# Fitting a minibinder to a nucleotidyltransferase loop and helix

How does a small protein grip a flexible-looking loop and a helix that mixes greasy side chains with charged ones? It has to cover the hydrophobic patches without stranding polar groups that give up their water. That is the problem posed by this site on a nucleotidyltransferase domain-containing protein from Candidatus Acidulodesulfobacterales.

Target sequence: MNNINIQYKDTENTVVILHKAKKIITEEIEKADYKVEAIYLFGSRARGDYKEDSDRDFFVITDKNILKEDMKLMLRSIRRKMADDNISNDVIVKSRYIYENQKRDTGFLSYYVNKKGISL

Starting 66-residue binder: PPPRIRVLEIDPDTDEAERRAIREELAAEGYDHVFLFNPATAIVYFGGEALTIDEFMEVYDEAKAA

Folding the sequences together gives this model.
Amino acid sequence: MNNINIQYKDTENTVVILHKAKKIITEEIEKADYKVEAIYLFGSRARGDYKEDSDRDFFVITDKNILKEDMKLMLRSIRRKMADDNISNDVIVKSRYIYENQKRDTGFLSYYVNKKGISL
Amino acid sequence: PPPRIRVLEIDPDTDEAERRAIREELAAEGYDHVFLFNPATAIVYFGGEALTIDEFMEVYDEAKAA
Repeated sequence: MNNINIQYKDTENTVVILHKAKKIITEEIEKADYKVEAIYLFGSRARGDYKEDSDRDFFVITDKNILKEDMKLMLRSIRRKMADDNISNDVIVKSRYIYENQKRDTGFLSYYVNKKGISL
Repeated sequence: PPPRIRVLEIDPDTDEAERRAIREELAAEGYDHVFLFNPATAIVYFGGEALTIDEFMEVYDEAKAA
């Protein structure tokens, strides 16, 4: 075995942060009596075009449409808990029904998440 | 002494033979646990197992507590 020069990036913090973010999102949404069906990482970090301080873009699919007041409260709580853990983030939430109707239309973010999103 | 753990990002195109070579190299260097993260799928390889990030955290937390 000669000249195996495999250069790999230590990534422990990245994986732990992804899990923390998934946990925060899931717990806050489920406290409001919705179910998280999927979370995708998308945007610059999913494409590998990120800077170290870039936001992590999360696209969340829930079982049913979220009432406007519930959405306001849950996003505020998620944002606060992410900040407590120093997780730069952007979180977008769609019900399964809305996501499925939008995912084939290039006018919606759901299209790009369906093609290039990374399931967490 | 605490266990020696590596969590490495791998090229998404690595196959099982390449992953095994990495694990063997790091085991020879004295690492007790090696996790290989595919950034395109968010899958973590541990030994011959493919883990979700949730499964990874369970194994990882146990390894760190040892």

All structures and effects on binding here are computed, reflecting how a structure prediction model judges the interface rather than any measurement. Each step mutates the current lead, initially the starting binder.

## The edge strand and its surroundings

Problem: Binder L8 rests against target Y8 and D10, while binder E9 pairs backbones with target K9 and touches K9 and T11. E29 has no steady target contact. What does L8V+E9A+E29Q do?

Solution: Predicted affinity rises, and this becomes the current lead. V8 still touches target Y8, and A9 keeps the backbone pairing. Binder E25 and L26 now meet Y8 too, E25 with a hydrogen bond. Trimming the strand may let the tyrosine settle against the binder's first helix.

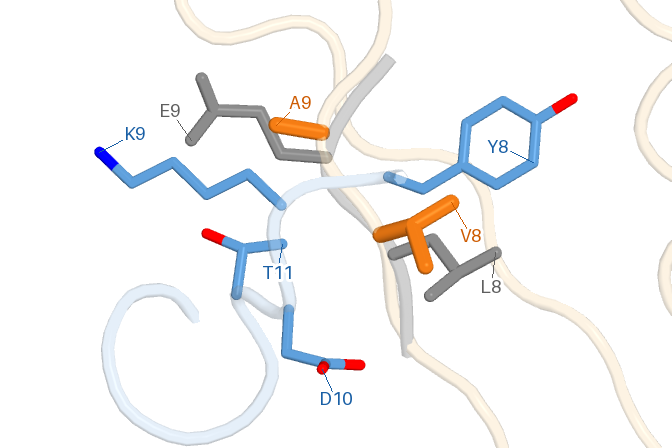
L8V+E9A beside target Y8, K9, D10 and T11, with old side chains gray, new ones orange and target residues blue. Dashes in these pictures mark polar contacts in a single prediction; the text counts only contacts that most of the models share.

Problem: Binder F37 covers target T11 and V15, A40 grazes target I118, and A42 grazes I118 through L120. How does F37I+A40I+A42V fare?

Solution: It scores far below the lead, with no reliable binding pose. Losing the aromatic cover or crowding the alanine sites could be responsible.

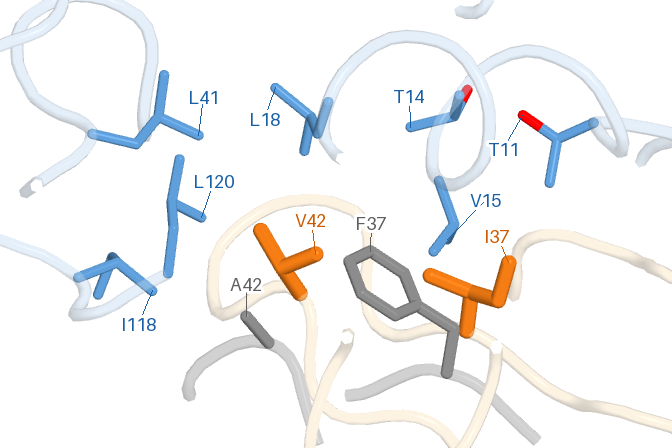
A42V and F37I near target T11, V15, L18, I118 and L120.

Problem: Binder I22 touches target Y8, A42 lightly meets the target's tail, and K64 forms a salt bridge with target E12. What about I22M+A42S+K64Y?

Solution: This is expected to be a weaker binder. M22 retains Y8, S42 hydrogen-bonds to the target's S119 backbone, and Y64 hydrogen-bonds to E12. Those neutral bonds may not repay the lost charge pair.

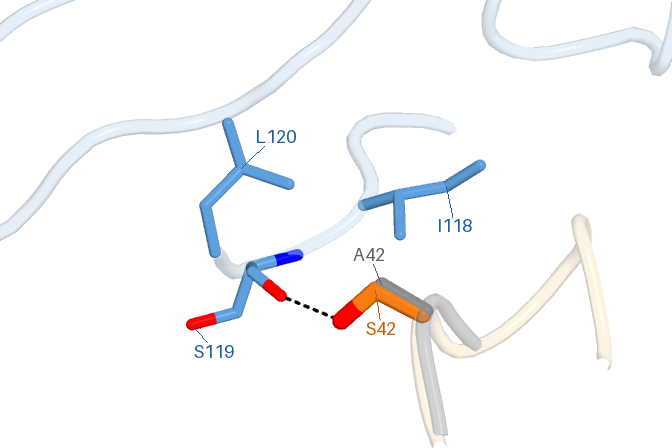
A42S beside target I118, S119 and L120.

Problem: Binder R6 pairs with target D10, V8 touches target Y8, and Y60 hydrogen-bonds to target E12 while lying against E12 and V16. What follows from R6V+V8F+Y60N?

Solution: A large predicted loss, without a dependable pose. Valine cannot replace arginine's salt bridge, and phenylalanine may crowd the strand.

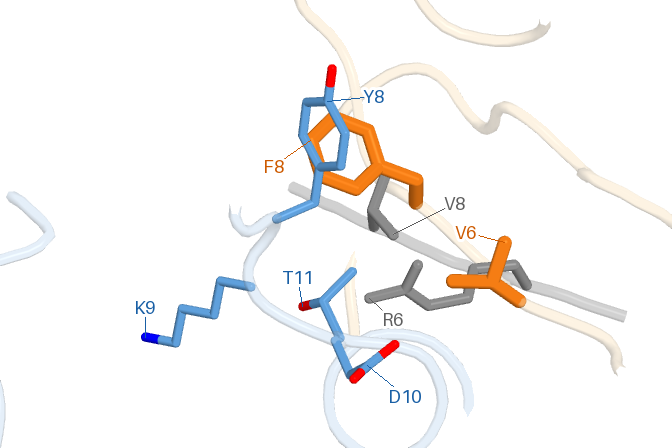
V8F and R6V overlaid on the lead's pose, near target Y8, K9, D10 and T11.

Problem: Binder V8 and L26 flank target Y8, and A9 pairs with target K9 and touches T11. How does the design take V8M+A9G+L26M?

Solution: Predicted affinity falls sharply. M8 still reaches Y8, and G9 keeps the pairing and hydrogen-bonds to T11, but binder M26 and E25 both lose Y8. More flexible residues plausibly loosen the tyrosine's pocket.

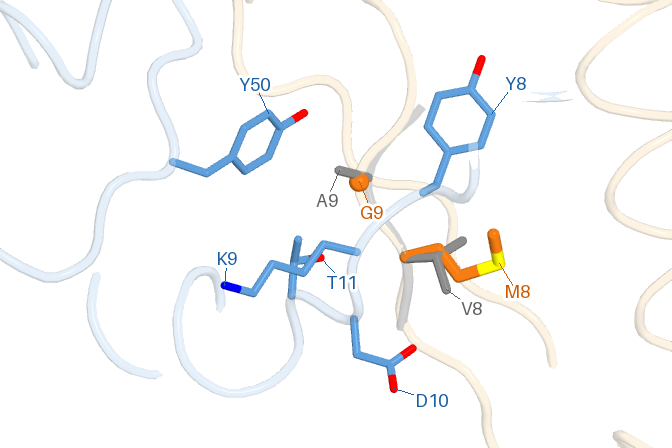
V8M and A9G with target Y8, K9, D10 and T11.

Problem: Binder A42 skims the target's tail, D54 forms a salt bridge with target K22, and F56 sits on target V15. Where does A42V+D54M+F56M land?

Solution: It scores well below the lead. V42 packs against target I118 and L120, and M56 keeps V15, but M54 only brushes H19 and K22, and binder Y60 leaves target V16. The added packing may be poor compensation for the salt bridge.

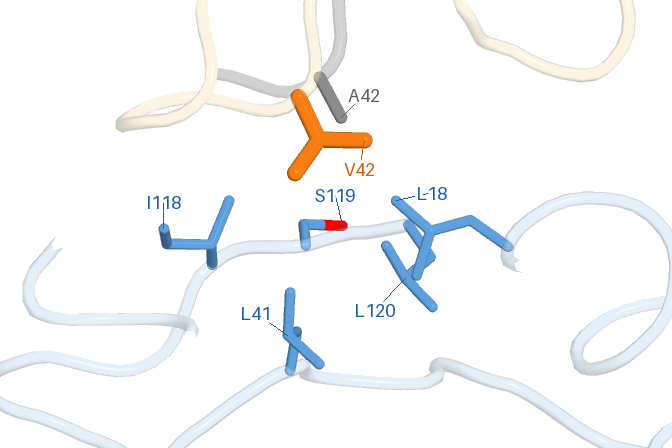
A42V among target L18, I118, S119 and L120.

Problem: Binder V8, I22 and E25 all touch target Y8, with E25 also hydrogen-bonding to it. What is the effect of V8F+I22L+E25K?

Solution: The result is expected to be a much weaker binder. F8 spreads across target Y8, K9 and D10, and L22 touches I4 and Y8. K25 trades Y8 for I4, while binder Y60 again loses target V16. Broader contact apparently does not replace the original fit around Y8.

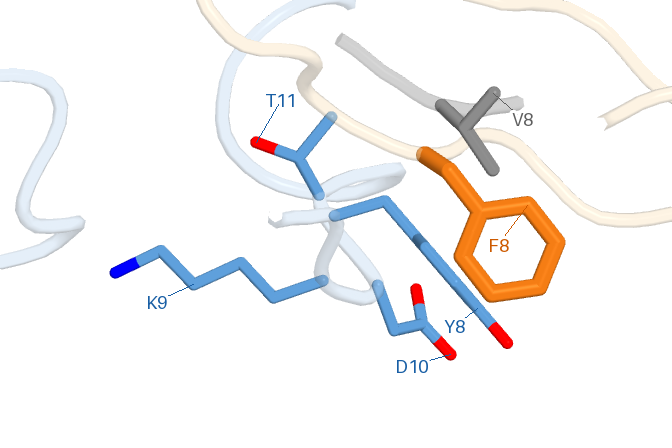
V8F beside target Y8, K9, D10 and T11.

## The helix face and the flanking loops

Problem: Binder P39 grazes target I118, Y60 contacts target E12 and V16, and K64 pairs with E12. What happens with P39A+Y60S+K64R?

Solution: A predicted gain makes this the current lead. A39 still grazes I118, S60 has no steady target contact, and R64 keeps the salt bridge. Binder F56 now reaches target E12. Arginine may hold the glutamate better, or removing the tyrosine may let the helices settle together, though no mutation is tested alone.

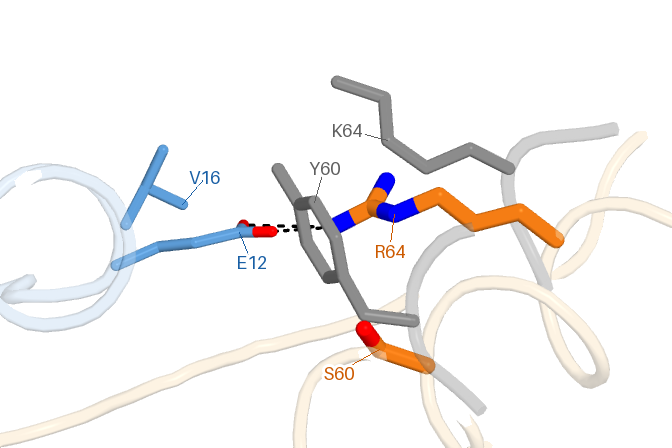
Y60S and K64R near target E12 and V16.

Problem: Binder E25 and L26 hold target Y8, and R64 pairs with target E12. How does E25R+L26E+R64K compare?

Solution: Predicted affinity drops steeply, and no convincing pose emerges. Lysine at 64 served in earlier leads, so suspicion falls more on reversing the charge at 25 and putting a carboxylate against the ring.

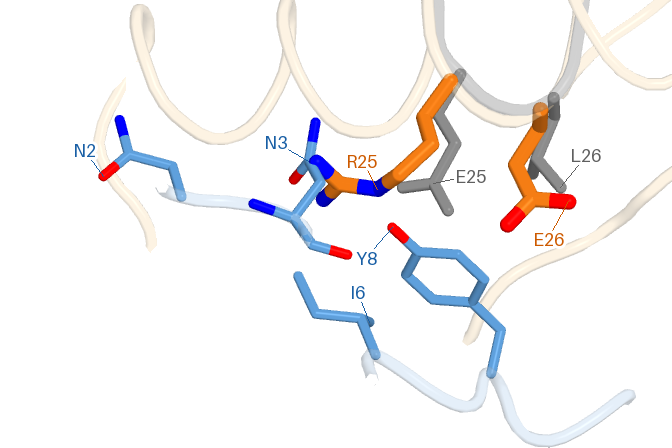
E25R and L26E overlaid on the lead's pose, near target N3, I6 and Y8.

Problem: Binder I53 nestles among target V15, L18, H19 and L120, while A21 and T52 make no steady target contact. What does A21R+T52D+I53V bring?

Solution: A heavy predicted loss, with the pose left uncertain. Valine is one carbon smaller and may underfill this patch, although the new charges could also matter.

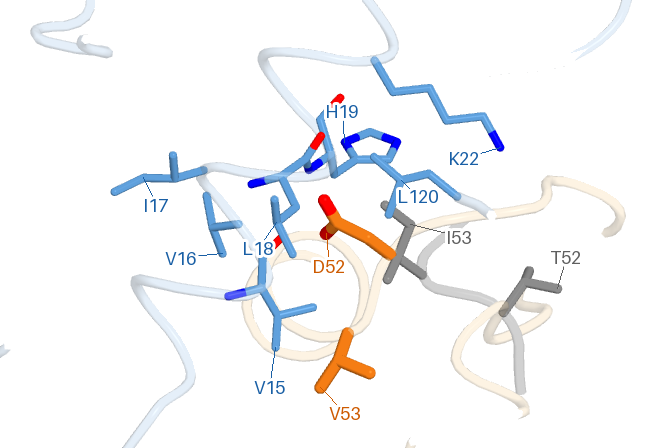
I53V and T52D overlaid on the lead's pose, near target V15, L18, H19 and L120.

Problem: Binder V7 pairs backbones with target T11 and touches T11 and E12, F37 covers target T11 and V15, and A39 grazes I118. What comes of V7F+F37M+A39Q?

Solution: It scores far below the lead and finds no trustworthy pose. A ring at 7 might obstruct strand pairing, while methionine at 37 lacks phenylalanine's flat face.

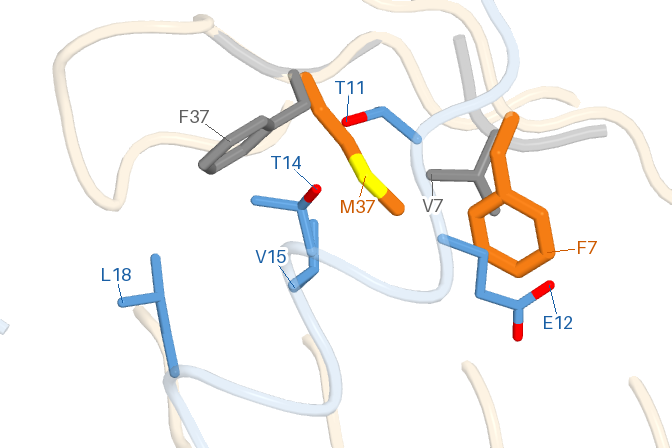
V7F and F37M overlaid on the lead's pose, near target T11, E12 and V15.

Problem: Binder M57 lies across target V16 and H19, A40 grazes target I118, and I43 has no steady target contact. How does A40G+I43T+M57V do?

Solution: Predicted affinity falls a long way, with no firm pose. Valine may be too short to span the patch, and the other mutations could loosen the binder's fold.

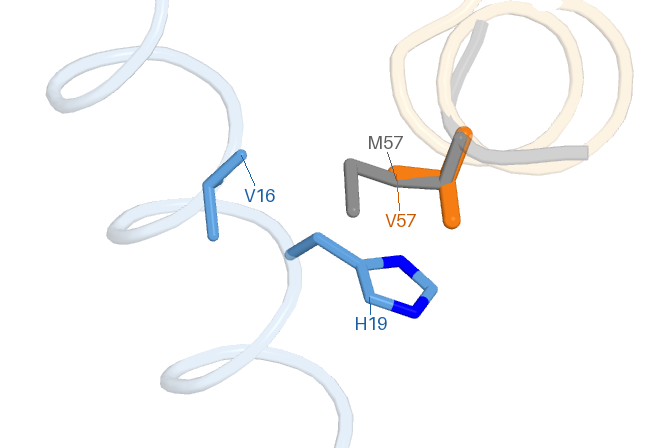
M57V beside target V16 and H19.

Problem: Binder A27 has no steady target contact, A40 skims target I118, and I53 fills the patch around target L18. What about A27K+A40G+I53V?

Solution: This too is expected to be a far weaker binder, with no reliable placement. Both A40G and I53V have appeared in earlier predicted losses, so either could be at fault.

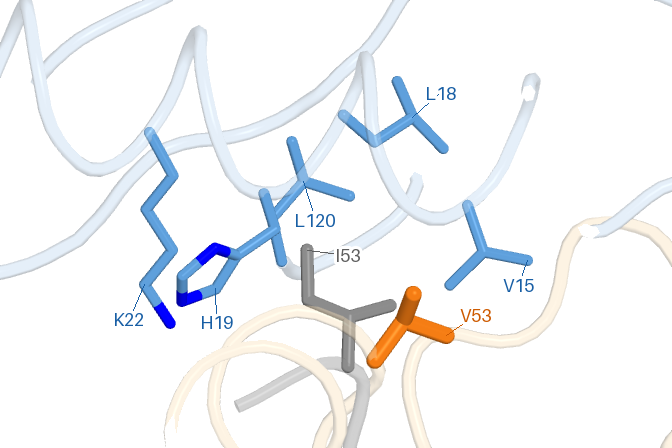
I53V overlaid on the lead's pose, among target V15, L18, H19 and L120.

## Across the strand and both helices

Problem: Binder A9 pairs with target K9 and touches T11, A39 grazes target I118, and F56 meets target E12 and V15. How does A9Q+A39H+F56Y turn out?

Solution: The predicted loss is large, and the pose is unresolved. All three add bulk and polarity, and burying tyrosine's hydroxyl near V15 could be costly.

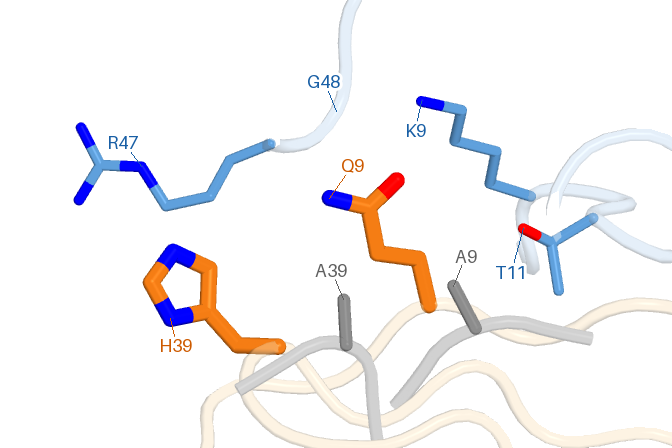
A9Q and A39H overlaid on the lead's pose, with target K9, T11, R47 and G48.

Problem: Binder I22 and E25 contact target Y8, and R64 pairs with target E12. What does I22V+E25L+R64M change?

Solution: It scores far below the lead. V22 touches target I6 and Y8, and L25 packs against Y8 without the hydrogen bond. M64 and binder F56 lose E12, and binder R6 loses a hydrogen bond to the target's Y8 backbone. Hydrophobic replacements seem unable to stand in for these polar anchors.

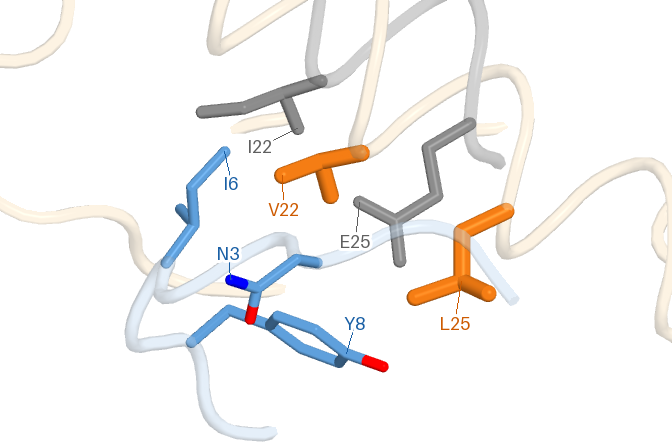
E25L and I22V near target N3, I6 and Y8.

Problem: Binder R6 bonds to target D10 and the Y8 backbone, M57 covers target V16 and H19, and A21 has no steady target contact. What results from R6F+A21K+M57R?

Solution: Predicted affinity plunges, leaving no credible pose. The likely trouble is removing charge beside D10 while introducing it over hydrophobic V16.

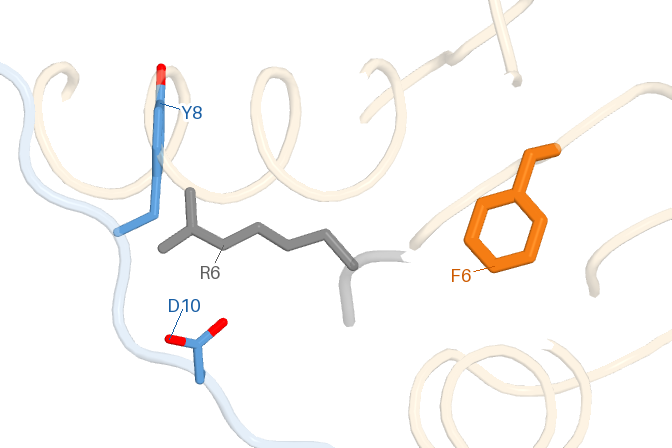
R6F overlaid on the lead's pose, beside target Y8 and D10.

## What this target wants

The best design carries L8V+E9A+E29Q and P39A+Y60S+K64R. It scores far above the start, and its interface is predicted with confidence.

Final sequence: PPPRIRVVAIDPDTDEAERRAIREELAAQGYDHVFLFNAATAIVYFGGEALTIDEFMEVSDEARAA

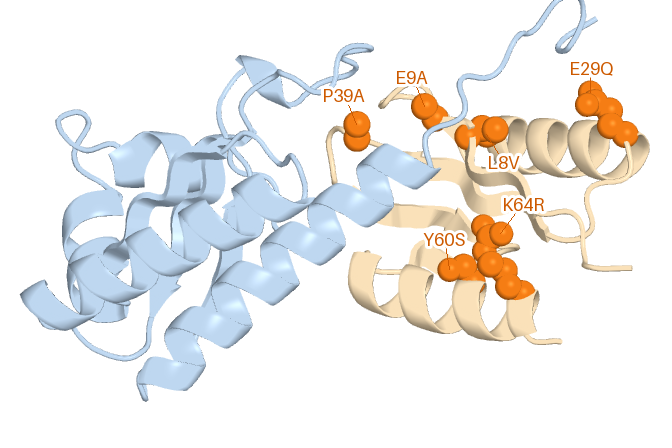
The final complex, with the target pale blue, the binder pale orange and side chains that differ from the start as orange spheres.

The predictions favor a binder strand with compact side chains, V7, V8 and A9, whose backbone pairs with target K9 and T11. Target Y8 is best surrounded by binder V8, I22 and L26, with E25 supplying a hydrogen bond.

Along the target helix, they favor substantial hydrophobic residues: binder F37 and F56 over V15, I53 among V15, L18, H19 and L120, and M57 across V16 and H19. Complementary charges frame that core, with binder R6 facing target D10, D54 facing K22, and R64 facing E12. Position 60 can be small.

The models argue against stripping those charges, enlarging the strand's side chains, shrinking the hydrophobic core, or adding bulk at binder positions 39, 40 and 42. Because mutations always come in groups, each single-position preference remains an inference.